User: My target is a YbaK/aminoacyl-tRNA synthetase-associated domain-containing protein from a Gracilibacteria bacterium.

Target sequence: MTQAITDILDNLKIDYKIYCHKPTFRCDEARDVDIPGMRVKSLLLRNKKKTRFFMIVTTDEKKLDMNHLRKSLGESKLGFASPELMHELIALEPGHVSPYALINNEEKNIEVFFDTDIKGQPVGFHPLQNTQTIVTNLDNVERFLDFLGFEYAYLEI

Starting 66-residue minibinder: MTKRERFLARVREKYPDQPGEPDDEGNFDRPDDSDYQLVVLFDDDTATLYIGYTSSDKPEIHRYRL

Predicted starting complex, target first:
């Protein structure tokens, strides 16, 4: 699974580093991992009708303002993707969401939004496993998304 | 009451700001100003409670025998 991600990164001549660590299942389990780059999180959301799906990427310390976000996205209500929906969209379990998971989104129906505060920064994301983190500049993650054929935008979160 | 119905009643008691019945994917209805989302999934004699937070991409996961 990680190999599919790194094969694409290598093909694009992207410079990255892989860090191996223990899996993180609880909010406080990752505090002793010394991985460089800006600490970020990725949440998979959906509208009330489950006809639009959103990957929101922001800094670890921020709490999503769901009312602000739904207005920015033009939706009356947002919810989290259930474990079942997440499995259908990206074939992953909760806690493994990252832009790299879009390799599994065959319908290409997830809209990606990055926080303006992380633009151009070194960032770490799981490569489909929560025991590894790939660190590279966000510009390179955008190139990965371009290769897959996903569009993305920046929002103030 | 079934074991599943008793479990759901206990969940509602512990998290009273997400009332009502979960949908066919196990989602409770999240009020617009709530910081979390509950999902309950049943499998035979077990239940799993997922709690997603606006502050984290790592949910709480609790498994129960019914």

What is the site like?

Expert: The target offers nonpolar surface at M66, F80, P83 and P94, along with lysines K41, K50, K63 and K77. The binder meets it with two strands and several loops rich in acidic residues. All structures and binding outcomes here are computed predictions, with no experimental measurement behind them.

User: Gain, loss or no change from E25D in the binder?

Expert: A predicted loss, so E25 stays. Aspartate keeps the salt bridge to target K50 and remains near the negative E84, but gives up packing against K50 and a hydrogen bond to S82. It is probably too short to reach from this loop.

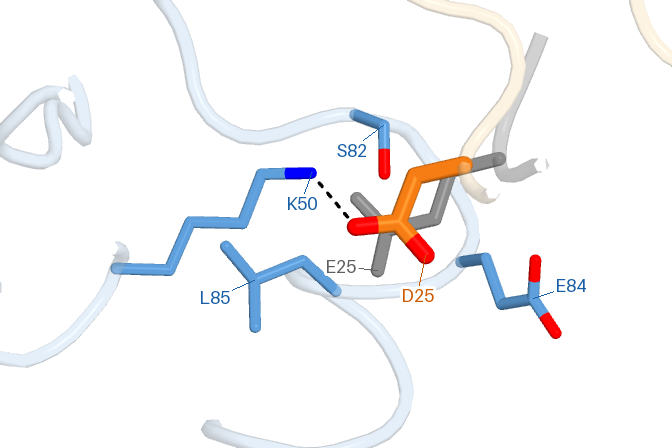
E25D near target K50, S82 and E84, with the old side chain gray, the new one orange and target residues blue. These views use one predicted model apiece and draw its polar contacts as dashes; the description keeps to bonds found in a majority of the models.

User: Which binds more strongly, Q37D with T54Y or the starting design?

Expert: The starting design, by a wide predicted margin. Its Q37, on the first strand, rests against target F80, while loop residue T54 pairs backbones with target L64 and touches M66 and F80. The variant cannot be placed reliably, and neither mutation can be blamed alone.

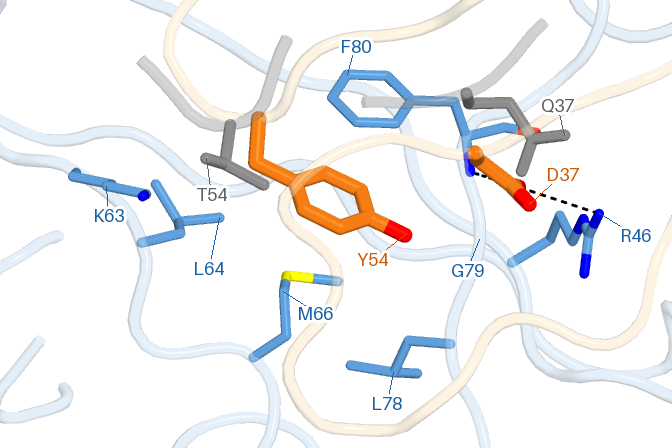
Q37D and T54Y beside target L64, M66 and F80.

User: What happens to binding if Y53M and S55N go in?

Expert: It is predicted to decrease. Binder Y53, on the second strand, only grazes target L43 and F80, while S55 lies against target K63 and hydrogen-bonds through its backbone to K41. The variant's pose is too uncertain to explain the drop.

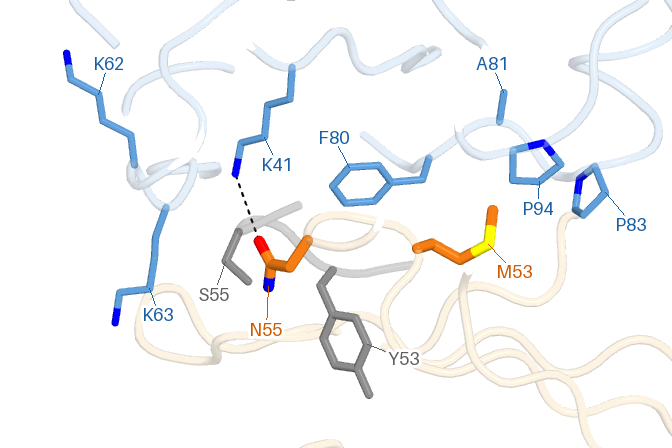
Y53M and S55N with target K41, K63 and F80.

User: Is S56Y a gain, a loss or neither?

Expert: A large predicted loss. This loop serine brushes target C27, K41 and L43. No dependable pose emerges with tyrosine, perhaps because the ring has too little room.

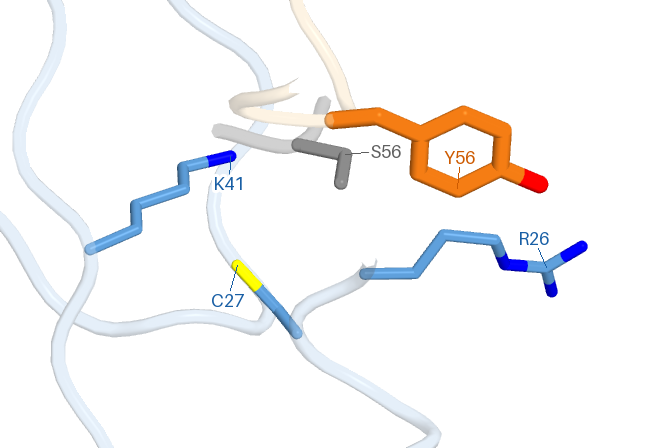
S56Y near target R26, C27 and K41.

User: How does K58G rank against the starting design?

Expert: The start appears far stronger. Binder K58 touches target G95 and hydrogen-bonds to its backbone. Glycine removes the side chain and may loosen the loop, which could explain why the variant finds no clear placement.

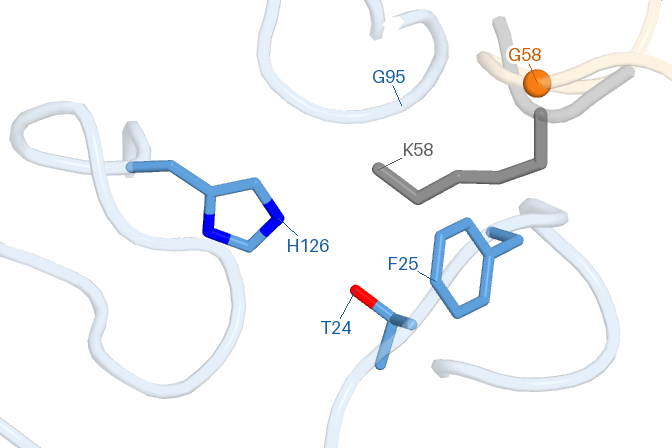
K58G beside target T24, F25 and G95.

User: Suppose E25Q and Y53Q come together. What happens?

Expert: Predicted binding increases, making this the best design so far. Binder Q25 loses the salt bridge to target K50 but hydrogen-bonds to both S82 and E84, plausibly relieving repulsion from E84 and E88. Binder Q53 settles against target L43 and F80. The pose also shifts, breaking the salt bridges of binder D23 and D29, so the credit cannot be divided. Both mutations carry forward.

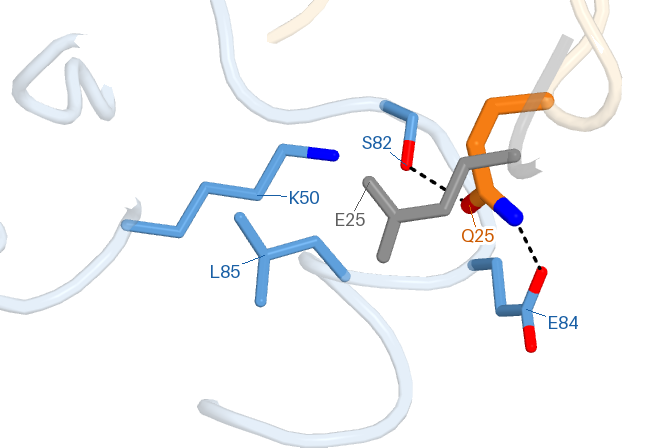
E25Q among target K50, S82 and E84.

User: Gain, loss or no change from adding T54I and D57S?

Expert: A large computed loss. In the shifted pose, binder T54 only skims the target, whereas D57 lies against target K41 and hydrogen-bonds to the S42 backbone. Disturbing that anchor may matter, but the variant has no trustworthy pose to show it.

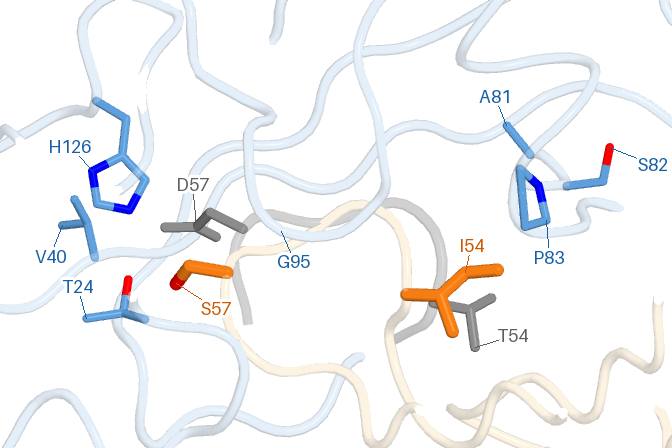
T54I and D57S near target V40, P83 and G95.

User: Rank Q25R with S34A against the best design so far.

Expert: The variant appears much weaker. Arginine loses Q25's hydrogen bonds to target S82 and E84 and finds no lasting partner. Binder position 34 makes little contact either way. New contacts from binder D32 to target R46 and F80 evidently do not compensate.

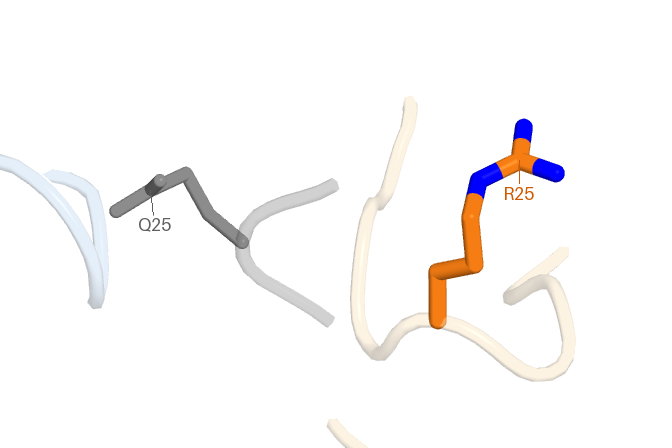
Q25R, with the old binder laid onto the new pose.

User: What would D32N and S56K do to binding?

Expert: It is expected to fall sharply. Binder D32 forms a salt bridge with target K77, and S56 now touches target L43 and pairs backbones with G95. The variant's placement is unresolved; lost negative charge or added bulk could be responsible.

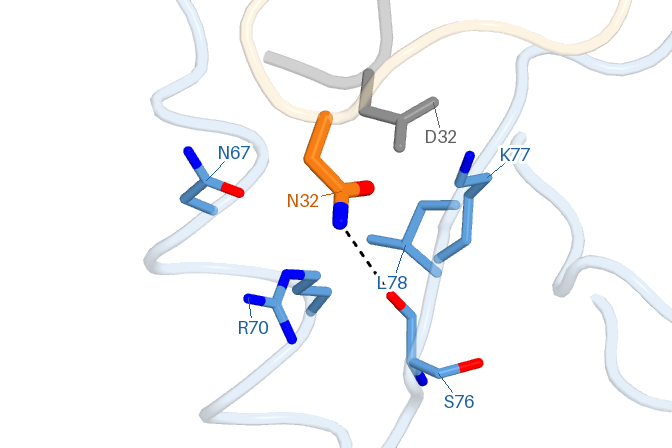
D32N near target N67, R70 and K77.

User: S34L with D35Y: gain, loss or no change?

Expert: A large predicted loss, with no reliable pose. Binder S34 is peripheral, but D35 pairs with target K63, hydrogen-bonds to the L64 backbone and touches M66. Tyrosine cannot supply that negative charge, though the leucine may also contribute.

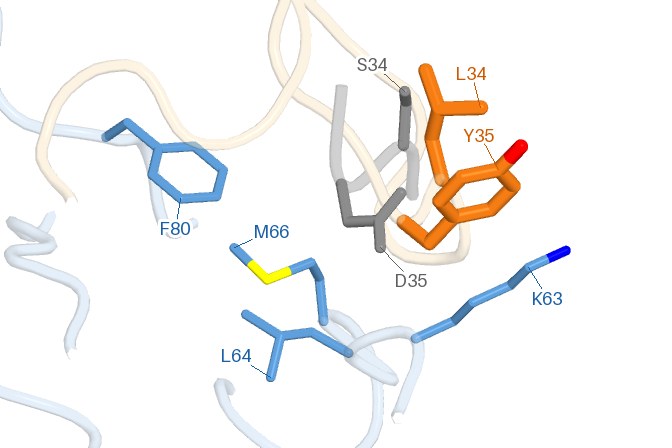
S34L and D35Y beside target K63, L64 and M66.

User: Which is stronger, G52F or the best design so far?

Expert: The variant appears stronger, so G52F carries forward. Glycine on the second strand makes no persistent contact, while phenylalanine reaches target F80, P83 and P94, probably filling a nonpolar hollow. The pose shifts again, restoring the salt bridges from binder D23 and D29 to target K50 and K77.

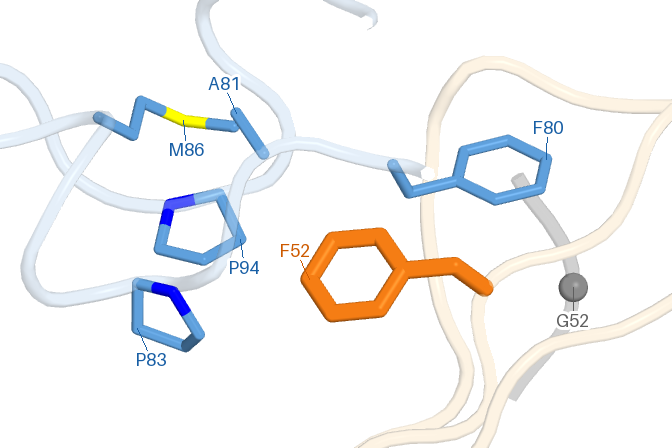
G52F with target F80, P83 and P94.

User: If Q25H and R30Y are introduced, what happens?

Expert: Modelled binding decreases. Histidine trades contacts with target K50 and S82 for a hydrogen bond to E84. At binder loop position 30, tyrosine retains hydrogen bonds to target K77 and L78 but leans on those residues instead of M66. Either trade could be the cost.

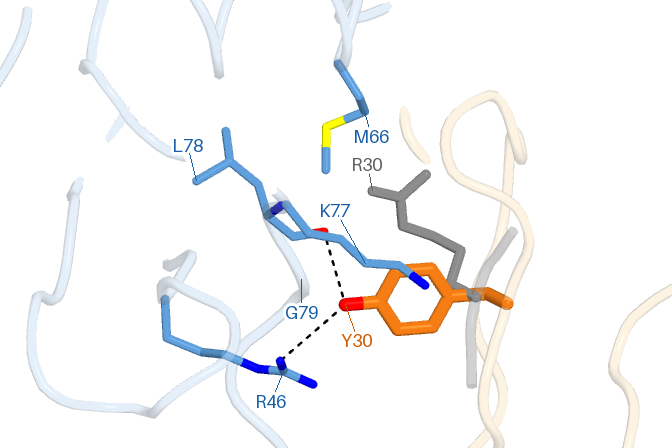
R30Y near target M66, K77 and L78.

User: Gain, loss or no change from S56T and K58R?

Expert: Essentially no predicted change, and neither is kept. Threonine, like serine, hardly meets the target. Binder K58 now lies along target T24, F25 and R26, while arginine concentrates on T24 and hydrogen-bonds to it, possibly an even exchange.

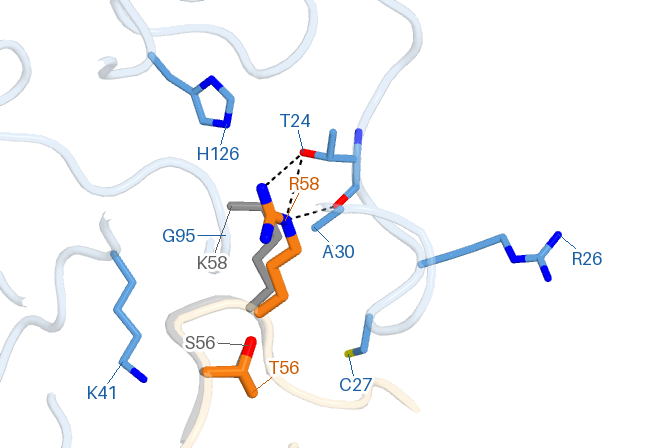
S56T and K58R with target T24, R26 and K41.

User: How does D32N with Q53F compare with the best design so far?

Expert: They look equivalent in the predictions, so the design stays as it is. Binder D32 has only glancing contacts in this pose. Asparagine reaches target R70 and the S76 backbone, while binder position 53 remains marginal. Contacts lost by binder Q37 and D57 may offset any benefit.

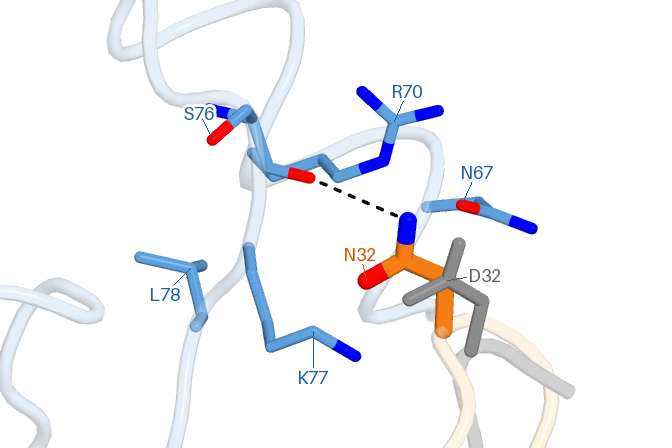
D32N beside target R70, S76 and K77.

User: What happens with S56I?

Expert: Predicted binding decreases. Isoleucine makes no more contact than serine, while binder Q37 loses its hydrogen bond to the target F80 backbone and binder D57 stops packing against target S42. Extra bulk may nudge the interface out of place.

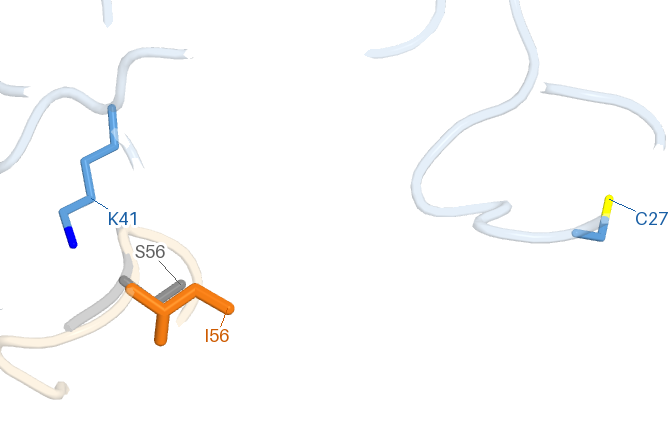
S56I near target C27 and K41.

User: Do T54E and K58N bring a gain, a loss or no change?

Expert: A large predicted loss. Binder T54 is back against target L64, M66 and F80, where a charge probably fits poorly, and asparagine may not replace the lysine's packing along target T24 to R26. Without a settled pose, both explanations are tentative.

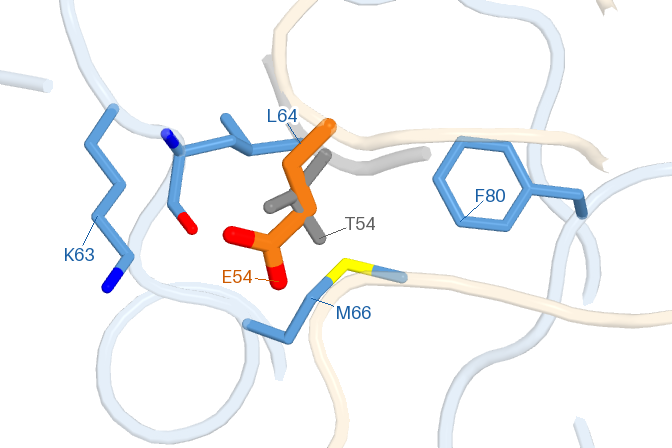
T54E among target L64, M66 and F80.

User: Rank D35E with T54F against the best design so far.

Expert: The best design so far is predicted to bind far more strongly. Glutamate preserves the salt bridge to target K63. Phenylalanine still touches target M66 and F80, but its backbone bonds to K41 instead of L64. That suggests a displaced loop, though this round isolates neither mutation.

WAIT

Expert: One more pairing on the same design, L41P with F52Y, belongs just before that round and is also predicted to be far weaker. Proline loses binder L41's contact with target P83 and may distort the first strand. Tyrosine keeps target F80 and P83 but loses P94, and binder D57 lets go of target S42. Neither pair carries forward.

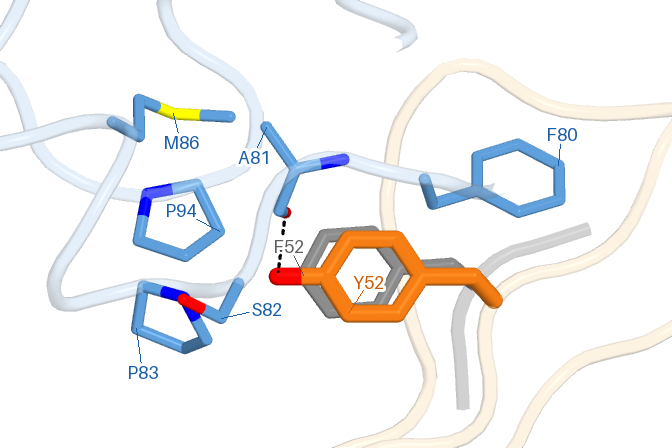
F52Y beside target F80, P83 and P94.

User: Returning to D35E and T54F, what happens elsewhere in the interface?

Expert: Their large predicted decrease comes with two further losses: binder R30 leaves target M66, and binder D57 no longer packs against target S42.

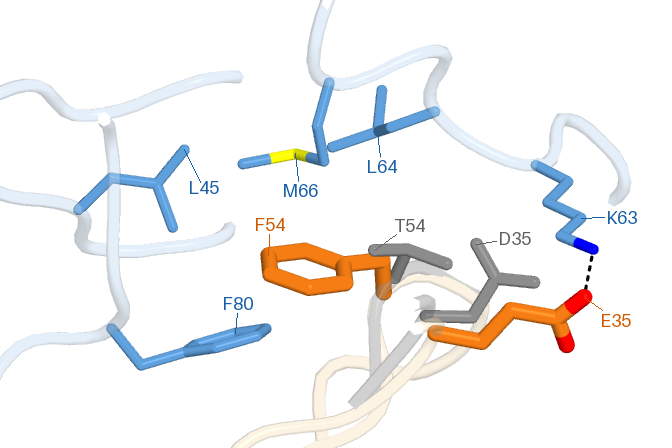
D35E and T54F near target K63, L64, M66 and F80.

User: Gain, loss or no change from N27S and R30F?

Expert: A predicted gain, and both are kept. Phenylalanine gives up arginine's hydrogen bond to target L78, retains the contacts with M66 and K77, and adds packing against G79 and F80. Binder position 27 stays peripheral, while D24 gains a salt bridge to target K50. Better nonpolar coverage is plausible, but the mutations share the credit.

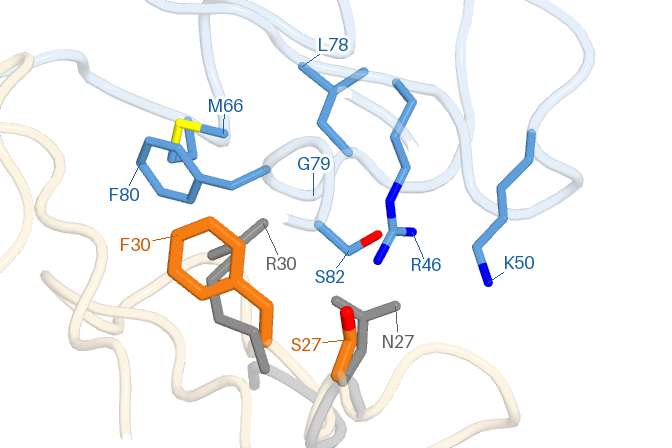
N27S and R30F with target K50, M66, G79 and F80.

User: Which design is best overall?

Expert: The one carrying E25Q, N27S, R30F, G52F and Y53Q. It is predicted to bind far better than the start, with a confidently modelled interface.

Final sequence: MTKRERFLARVREKYPDQPGEPDDQGSFDFPDDSDYQLVVLFDDDTATLYIFQTSSDKPEIHRYRL

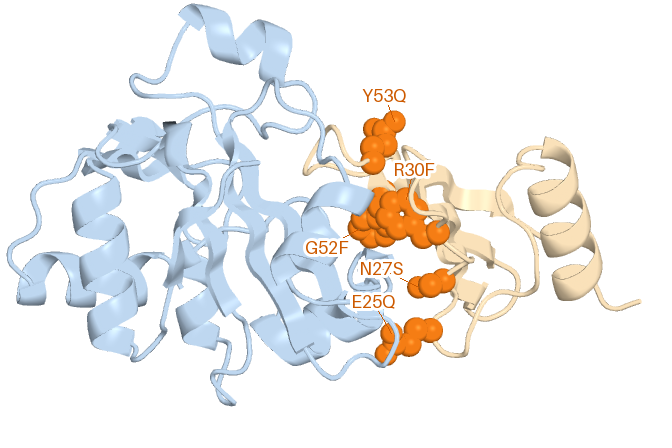
The final complex, with the target pale blue, the binder pale orange and the changed side chains as orange spheres.

User: What does this target want from a binder?

Expert: The predictions favor nonpolar cover over target M66, F80, P83 and P94. Phenylalanine at binder position 52 has the clearest support, with F30, V39, L41 and Y50 contributing contacts. Around them, acidic binder residues meet positive target residues: D23 and D24 with K50, D29 with K77, D32 with R70, and D35 with K63. Near the target's acidic E84, neutral glutamine at binder position 25 appears suitable. Binder Q37, T54, S55 and D57 supply hydrogen bonds involving backbone atoms, and position 58 favors a long, positive side chain.

The predictions disfavor bulk at binder position 56, aspartate at 25 and glycine at 58. Less certainly, because those mutations come in pairs, they also argue against larger or charged replacements for T54, removing the charge at 35, and proline in the first strand.